# Changing a minibinder for a transcriptional accessory protein

The target is a transcriptional accessory protein from the Bacteroidota/Chlorobiota group.

Target sequence: MADQNNKGKQQGQINIELDENTAQGIYSNLAIINHSQSEFVVDFVSVMPGVPKSKVKSRIVLTPQHAKRFLKALHDNVSRFEKANGEIKDYKQPTLPINFGPTGEA

Starting binder sequence: GEVRIYALLVRVGEDQFLLTLTIIDEQGNITLVPTDPMSEEQIEQVYDLLIERARGNEPYIRALRRSMRRVLARIRQ

Here is the predicted structure of the unmutated complex.
Amino acid sequence: MADQNNKGKQQGQINIELDENTAQGIYSNLAIINHSQSEFVVDFVSVMPGVPKSKVKSRIVLTPQHAKRFLKALHDNVSRFEKANGEIKDYKQPTLPINFGPTGEA
Amino acid sequence: GEVRIYALLVRVGEDQFLLTLTIIDEQGNITLVPTDPMSEEQIEQVYDLLIERARGNEPYIRALRRSMRRVLARIRQ
Repeated sequence: MADQNNKGKQQGQINIELDENTAQGIYSNLAIINHSQSEFVVDFVSVMPGVPKSKVKSRIVLTPQHAKRFLKALHDNVSRFEKANGEIKDYKQPTLPINFGPTGEA
Repeated sequence: GEVRIYALLVRVGEDQFLLTLTIIDEQGNITLVPTDPMSEEQIEQVYDLLIERARGNEPYIRALRRSMRRVLARIRQ
């Protein structure tokens, strides 16, 4: 017991803890991504059939610089996955001229 | 007052649709809502969530309601 106390103070170690509730994770099938001049906001949502009201389960706020770094890291991780497992099947979205136009109303 | 919403809707199964919304508010702030494949019911829930988030912003809510009506009409063709 005493020797474990000495570990955390000797080096510039970063201790990252994952509590039990967070370790379970969140299933998400929808991300809402928006930005302003100073921040990016990503809301992770789970939209389940038969549940009358969906909730934002997690809101992540990133600086623009961090959002850019996150994008690169995620891209690199997906690329490694595809090299090992084959290309992730993706649906081609045809160019649909669906423009609902200005929908604000007087 | 002008809010613009662009929707791309792709049917990928019997009751499975891929919806991507791009929402540009009056200040030019952009919100992207890319969904996983979802049923018509789930798409309605997406719009309900967006409308709730827009509480107090009537031009935004009106834009969302119009977008919802048009997307659901397209699904039901």

All structures and outcomes here are computed predictions rather than measurements, so real binding may differ.

## L18Y

Binder L18, in strand 2, rests against target Y91. Suppose someone swaps in tyrosine. Is that an upgrade for predicted binding?

No, more of a wash, and the starting design stays. The tyrosine finds no lasting partner, which suggests that this contact with target Y91 is dispensable.

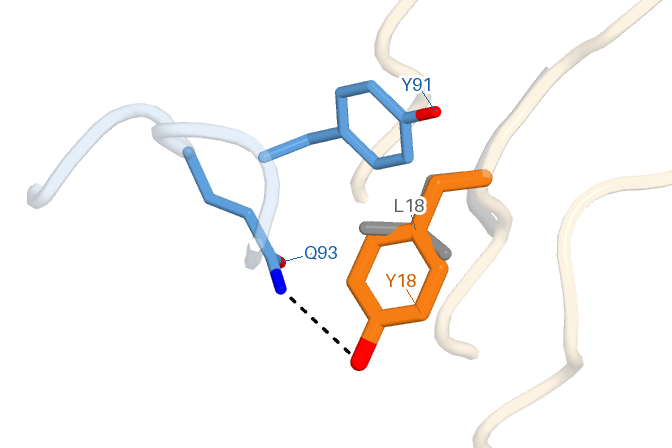
L18Y, with the old side chain in gray, the new one in orange and target Y91 and Q93 in blue. The close-ups each come from a single predicted structure, whose polar contacts are dashed; a bond that most other predictions lack is treated as absent in the text.

## T20E + P37F

Binder T20, in strand 2, has no regular target contact, and loop residue P37 only grazes target Y91. Would you expect T20E + P37F to destabilise the complex?

No, the complex is likely stabilised greatly, and this becomes the best design so far. Binder F37 lies against target Y91, while E20 has no consistent partner. Binder V33 also gains contact with target L30, and binder P34 meets target A31, adding a backbone hydrogen bond. Aromatic packing may help seat the neighbouring strand, though neither change is tested alone.

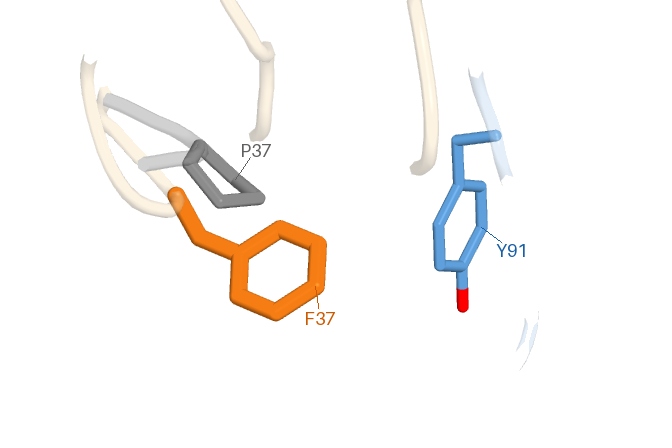
P37F beside target Y91.

## E41D + Q42S

In binder helix 1, E41 and Q42 both touch target P49 and hydrogen-bond to the target backbone, at G50 and V47 respectively. Q42 also leans on target V47. Which prediction fits E41D + Q42S: stronger binder, weaker binder or no change?

A weaker binder is predicted, so both changes are dropped. D41 loses its hold, S42 only brushes target V47 and P49, and binder Q45 loses its hydrogen bonds to target M48 and V51. The shorter side chains probably cannot reach this loop's backbone.

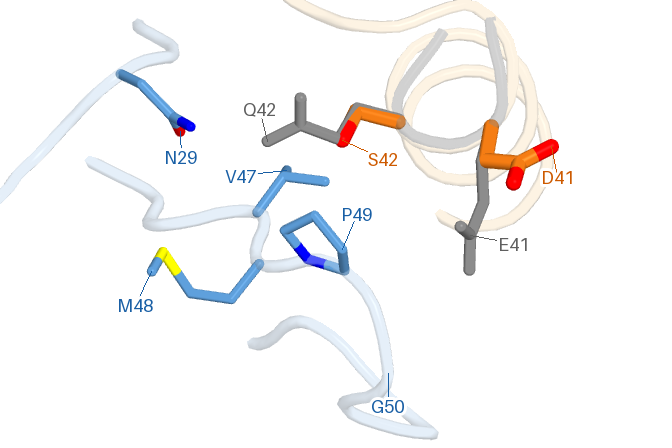
E41D + Q42S with target N29, V47, M48, P49 and G50.

## L32E

Binder L32, in strand 3, pairs backbone to backbone with target I33. Would swapping in glutamate upgrade modelled binding?

No, it comes out about even, and leucine stays. The hydrogen bond persists, as is reasonable for a bond that uses no side-chain atoms.

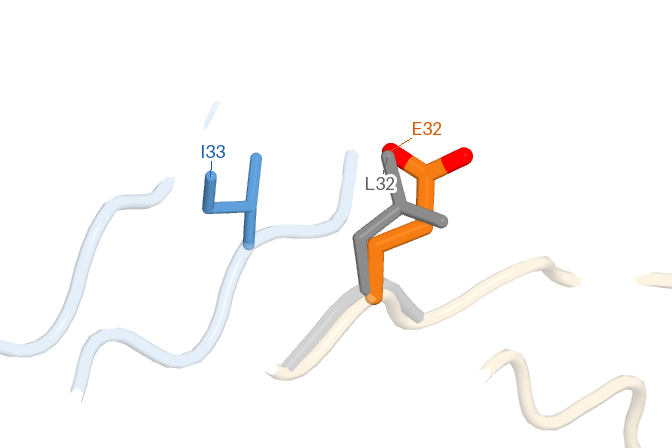
L32E next to target I33.

## L8G + D36N

Binder L8, in strand 1, skims target K92 and T95. Binder loop residue D36 sits against target N29 and shares a backbone hydrogen bond with it. Would you expect L8G + D36N to destabilise the complex?

Yes, likely severely, and the variant is discarded. The binder cannot be placed reliably, so there are no new contacts to interpret. Glycine may loosen the strand, or the aspartate's charge may matter; this variant cannot separate the two.

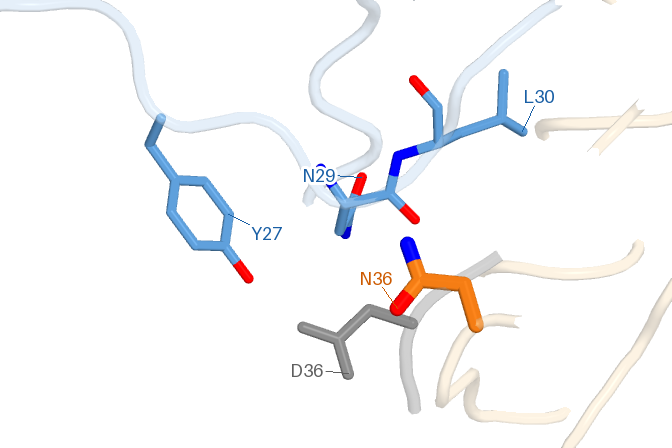
D36N, overlaid on the earlier design's pose, with target Y27, N29 and L30.

## V33F

Binder V33, in strand 3, nestles against target L30 and I32. Where does V33F belong in the prediction: stronger binder, weaker binder or no change?

A far weaker binder is expected, so valine stays. F33 touches only target I32. Binder T35 and M38 also lose target L30, and binder R53 loses target I32. The ring is probably too bulky here and shifts the surrounding interface.

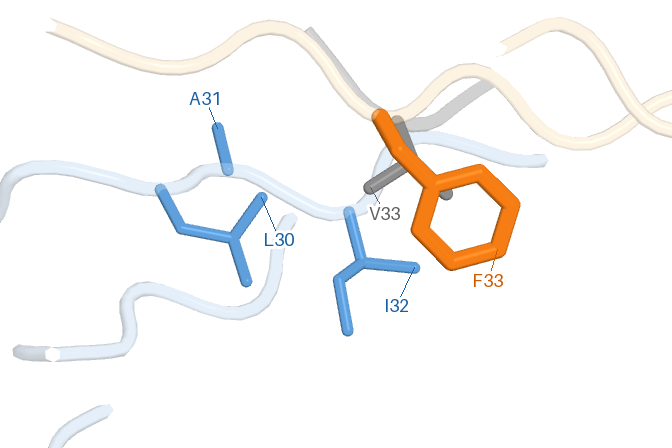
V33F facing target L30, A31 and I32.

## L32N + R53M

Binder L32 bonds to the backbone of target I33. Binder R53, in helix 1, touches target I32 and forms a salt bridge with target D43, but lies near the similarly charged target R59. Suppose someone swaps in L32N + R53M. Is that a predicted upgrade?

Yes, and it becomes the best design so far. N32 keeps the backbone bond, while M53 settles against target I32 and V56. Methionine gives up the salt bridge but avoids charge repulsion, though this pair alone cannot show which change helps.

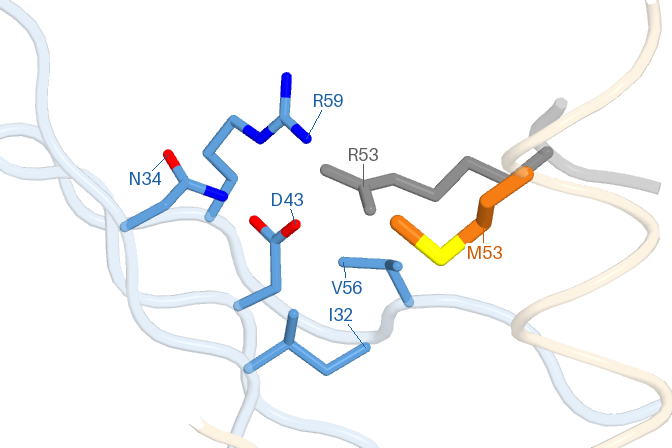
R53M among target I32, N34, D43, V56 and R59.

## L50A

Binder L50, in helix 1, presses against target I32. Would you expect alanine here to destabilise the complex?

Yes, the predicted loss is large, and leucine is retained. No dependable arrangement of the two chains emerges. Trimming leucine to a methyl group plausibly leaves a hydrophobic gap at target I32, and may also undermine the binder's own fold.

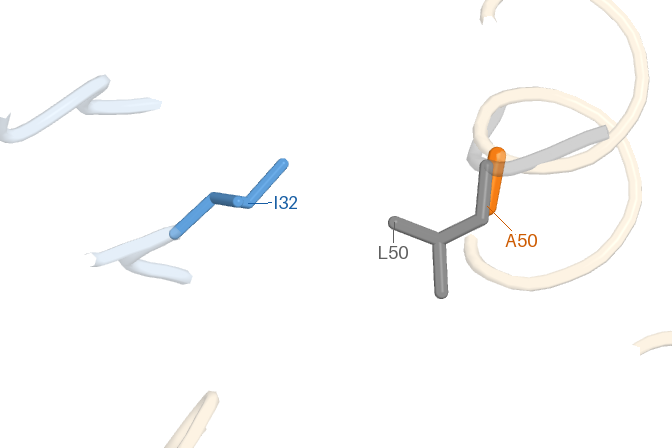
L50A, superimposed on the earlier design's pose, with target I32.

## L18A + N32S

Binder L18 contacts target Y91, and binder N32 pairs with the backbone of target I33. Which bin suits the prediction for L18A + N32S: stronger, weaker or unchanged?

Weaker binding is predicted, and neither change is kept. A18 falls out of contact, while S32 preserves the backbone bond. Since L18Y loses the same target contact harmlessly, the cost may come from removing asparagine or from poorer packing within the binder.

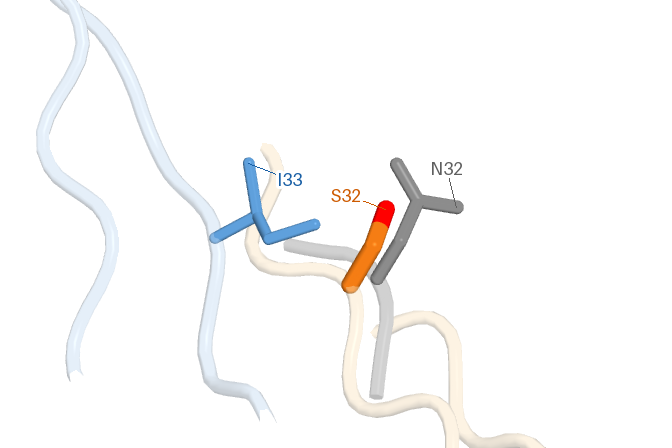
N32S alongside target I33.

## N32L

Binder N32 meets target I33 through a backbone hydrogen bond. Suppose someone puts leucine back. Does that upgrade computed binding?

No, it is a predicted downgrade, so asparagine stays. This reversal isolates position 32 and indicates that asparagine contributes to the gain from L32N + R53M. Leucine makes the same backbone bond, so the contacts do not explain why.

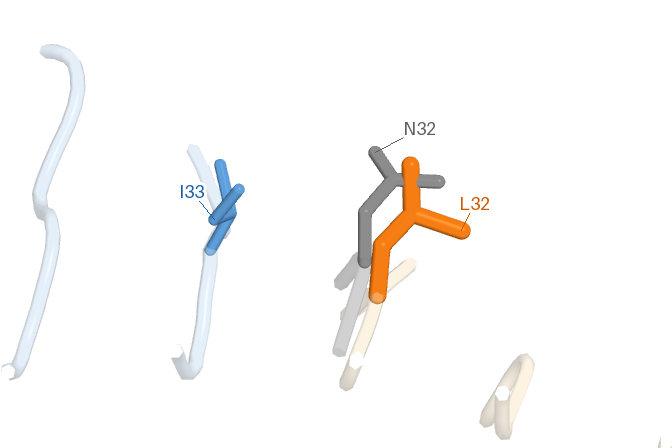
N32L with target I33.

## P34V

Binder P34, in strand 3, touches target A31 and I33 and shares a backbone hydrogen bond with A31. Would you expect P34V to destabilise the complex?

No, the complex is likely stabilised, making this the best design so far. V34 keeps both interactions with target A31 but leaves target I33, and binder V33 and T35 lose target L30. Added contact therefore cannot account for the gain. Valine may simply suit a strand better, since proline constrains the backbone and lacks an amide hydrogen.

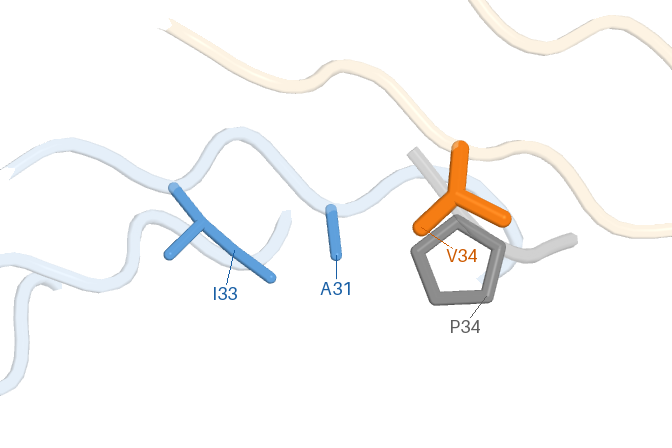
P34V opposite target A31 and I33.

## L49F + V71L

Binder L49, in helix 1, rests on target V45, while V71, in helix 2, has no persistent target contact at this point. How would you sort L49F + V71L: predicted stronger, weaker or unchanged?

Essentially unchanged in the prediction, and the pair is set aside. F49 spreads across target I32, V45, S54 and K55, and L71 grazes target I98. Binder L8 gains target K92, but binder M53 loses target I32. The gains and losses may offset each other.

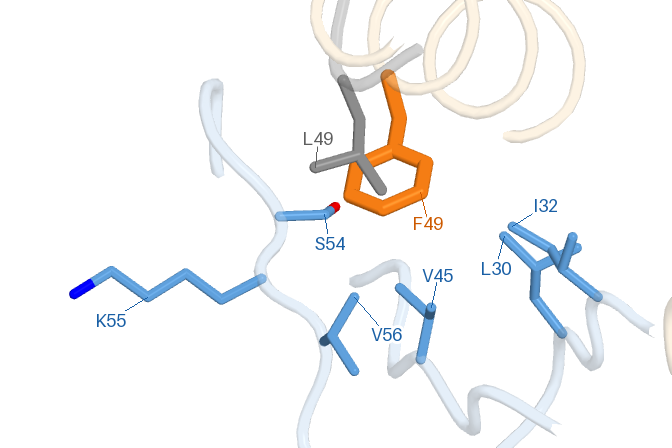
L49F amid target L30, I32, V45, S54, K55 and V56.

## V33L + Q42F

Binder V33 touches target I32. Binder Q42 lies against target V47 and P49 and hydrogen-bonds to the V47 backbone. Would swapping in V33L + Q42F upgrade expected binding?

No, it is a steep predicted downgrade and is not carried forward. L33 reaches target L30 and I32, and F42 covers target V47, M48 and P49, but its ring cannot supply the hydrogen bond. Binder E41 loses its bond to target G50, and binder V10 and V34 lose packing with target Y91 and A31 respectively. Crowding at the strand, lost bonds to the loop, or both could be responsible.

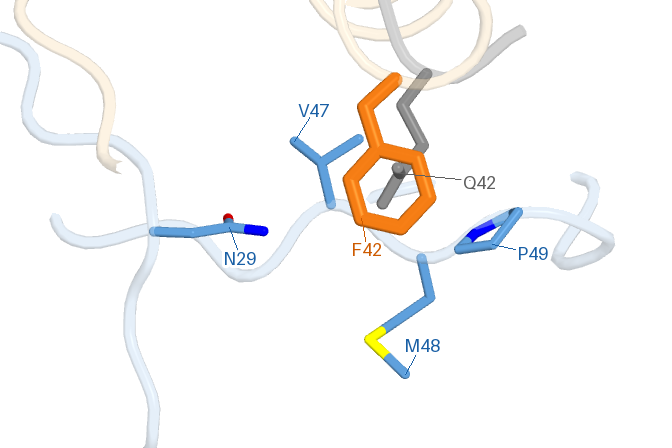
Q42F near target N29, V47, M48 and P49.

## M53E

Binder M53 leans on target I32. Would you expect glutamate here to destabilise the complex?

No, stability likely stays about the same, and methionine remains. E53 has no lasting target contact, and binder V34 loses its packing against target A31. Methionine's hydrophobic contact therefore seems to contribute little.

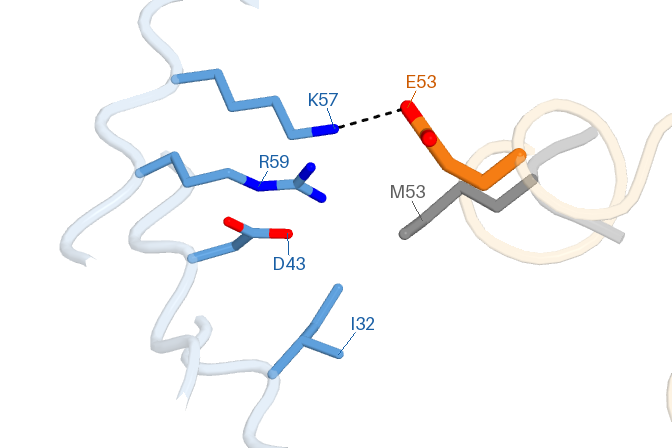
M53E with target I32, D43, K57 and R59.

## Q45K

Binder Q45, in helix 1, touches target V47 and hydrogen-bonds to the backbones of target M48 and V51. Is Q45K predicted to give a stronger binder, a weaker one or no change?

No real change is predicted, so glutamine stays. K45 retains the contact with target V47 and the bond to V51, and binder L8 gains target K92. Lysine is also a long hydrogen-bond donor, which may let it stand in despite losing the bond to target M48.

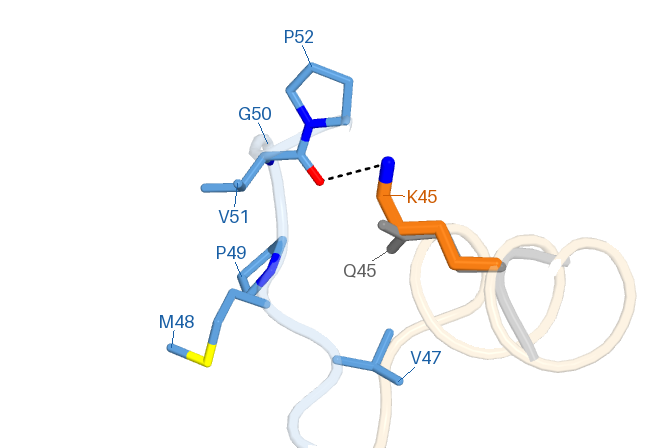
Q45K beside target V47 through P52.

## R70M

Binder R70, in helix 2, now makes only glancing contact with target F100. Suppose someone swaps in methionine. Is that an upgrade for modelled binding?

No, more of a wash, and arginine is kept. M70 sits more fully against target F100, a reasonable match for a nonpolar side chain, but this loop contact appears to matter little.

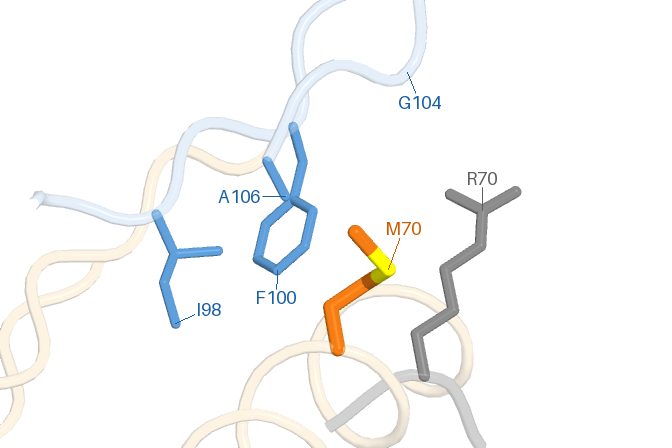
R70M with target I98, F100, G104 and A106.

## The overall best design

The best design carries T20E + L32N + P34V + P37F + R53M. It is predicted to bind far better than the starting design, with a confidently modelled interface.

Final sequence: GEVRIYALLVRVGEDQFLLELTIIDEQGNITNVVTDFMSEEQIEQVYDLLIEMARGNEPYIRALRRSMRRVLARIRQ

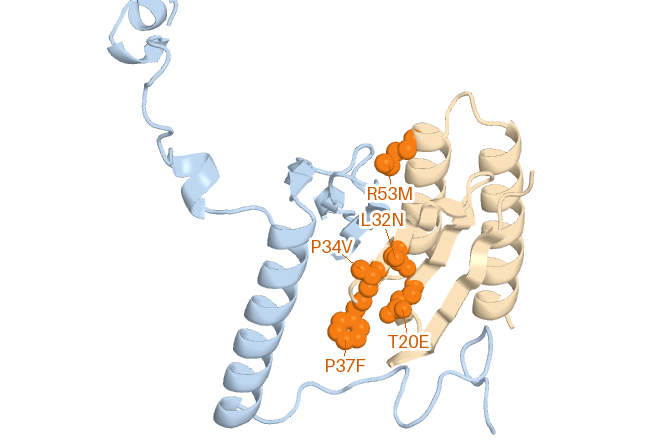
The final complex, with the target in pale blue, the binder in pale orange and side chains that differ from the start as orange spheres.

## What this target wants from a binder

The predictions favor backbone pairing of binder positions 32, 34 and 36 with target I33, A31 and N29. They prefer asparagine over leucine at 32 and valine over proline at 34. Against target I32, they favor a compact valine at binder 33 and a full-sized leucine at 50; phenylalanine at the first or alanine at the second is very costly.

Along the target loop from V47 to V51, the predictions favor long polar side chains at binder 41, 42 and 45 that can reach the backbone. The best design also sets an aromatic F37 against target Y91 and forms a salt bridge from binder E20 to target K92, although those changes are only tested together.

Variants that shorten binder 41 and 42, enlarge 33 while making 42 aromatic, or carry L8G + D36N or L18A + N32S are best avoided. Binder 53 tolerates glutamate, and extra hydrophobic contact at 49 or 70 brings no predicted gain. Overall, the predictions favor preserving the paired strand, its close hydrophobic fit and the hydrogen bonds to the target loop.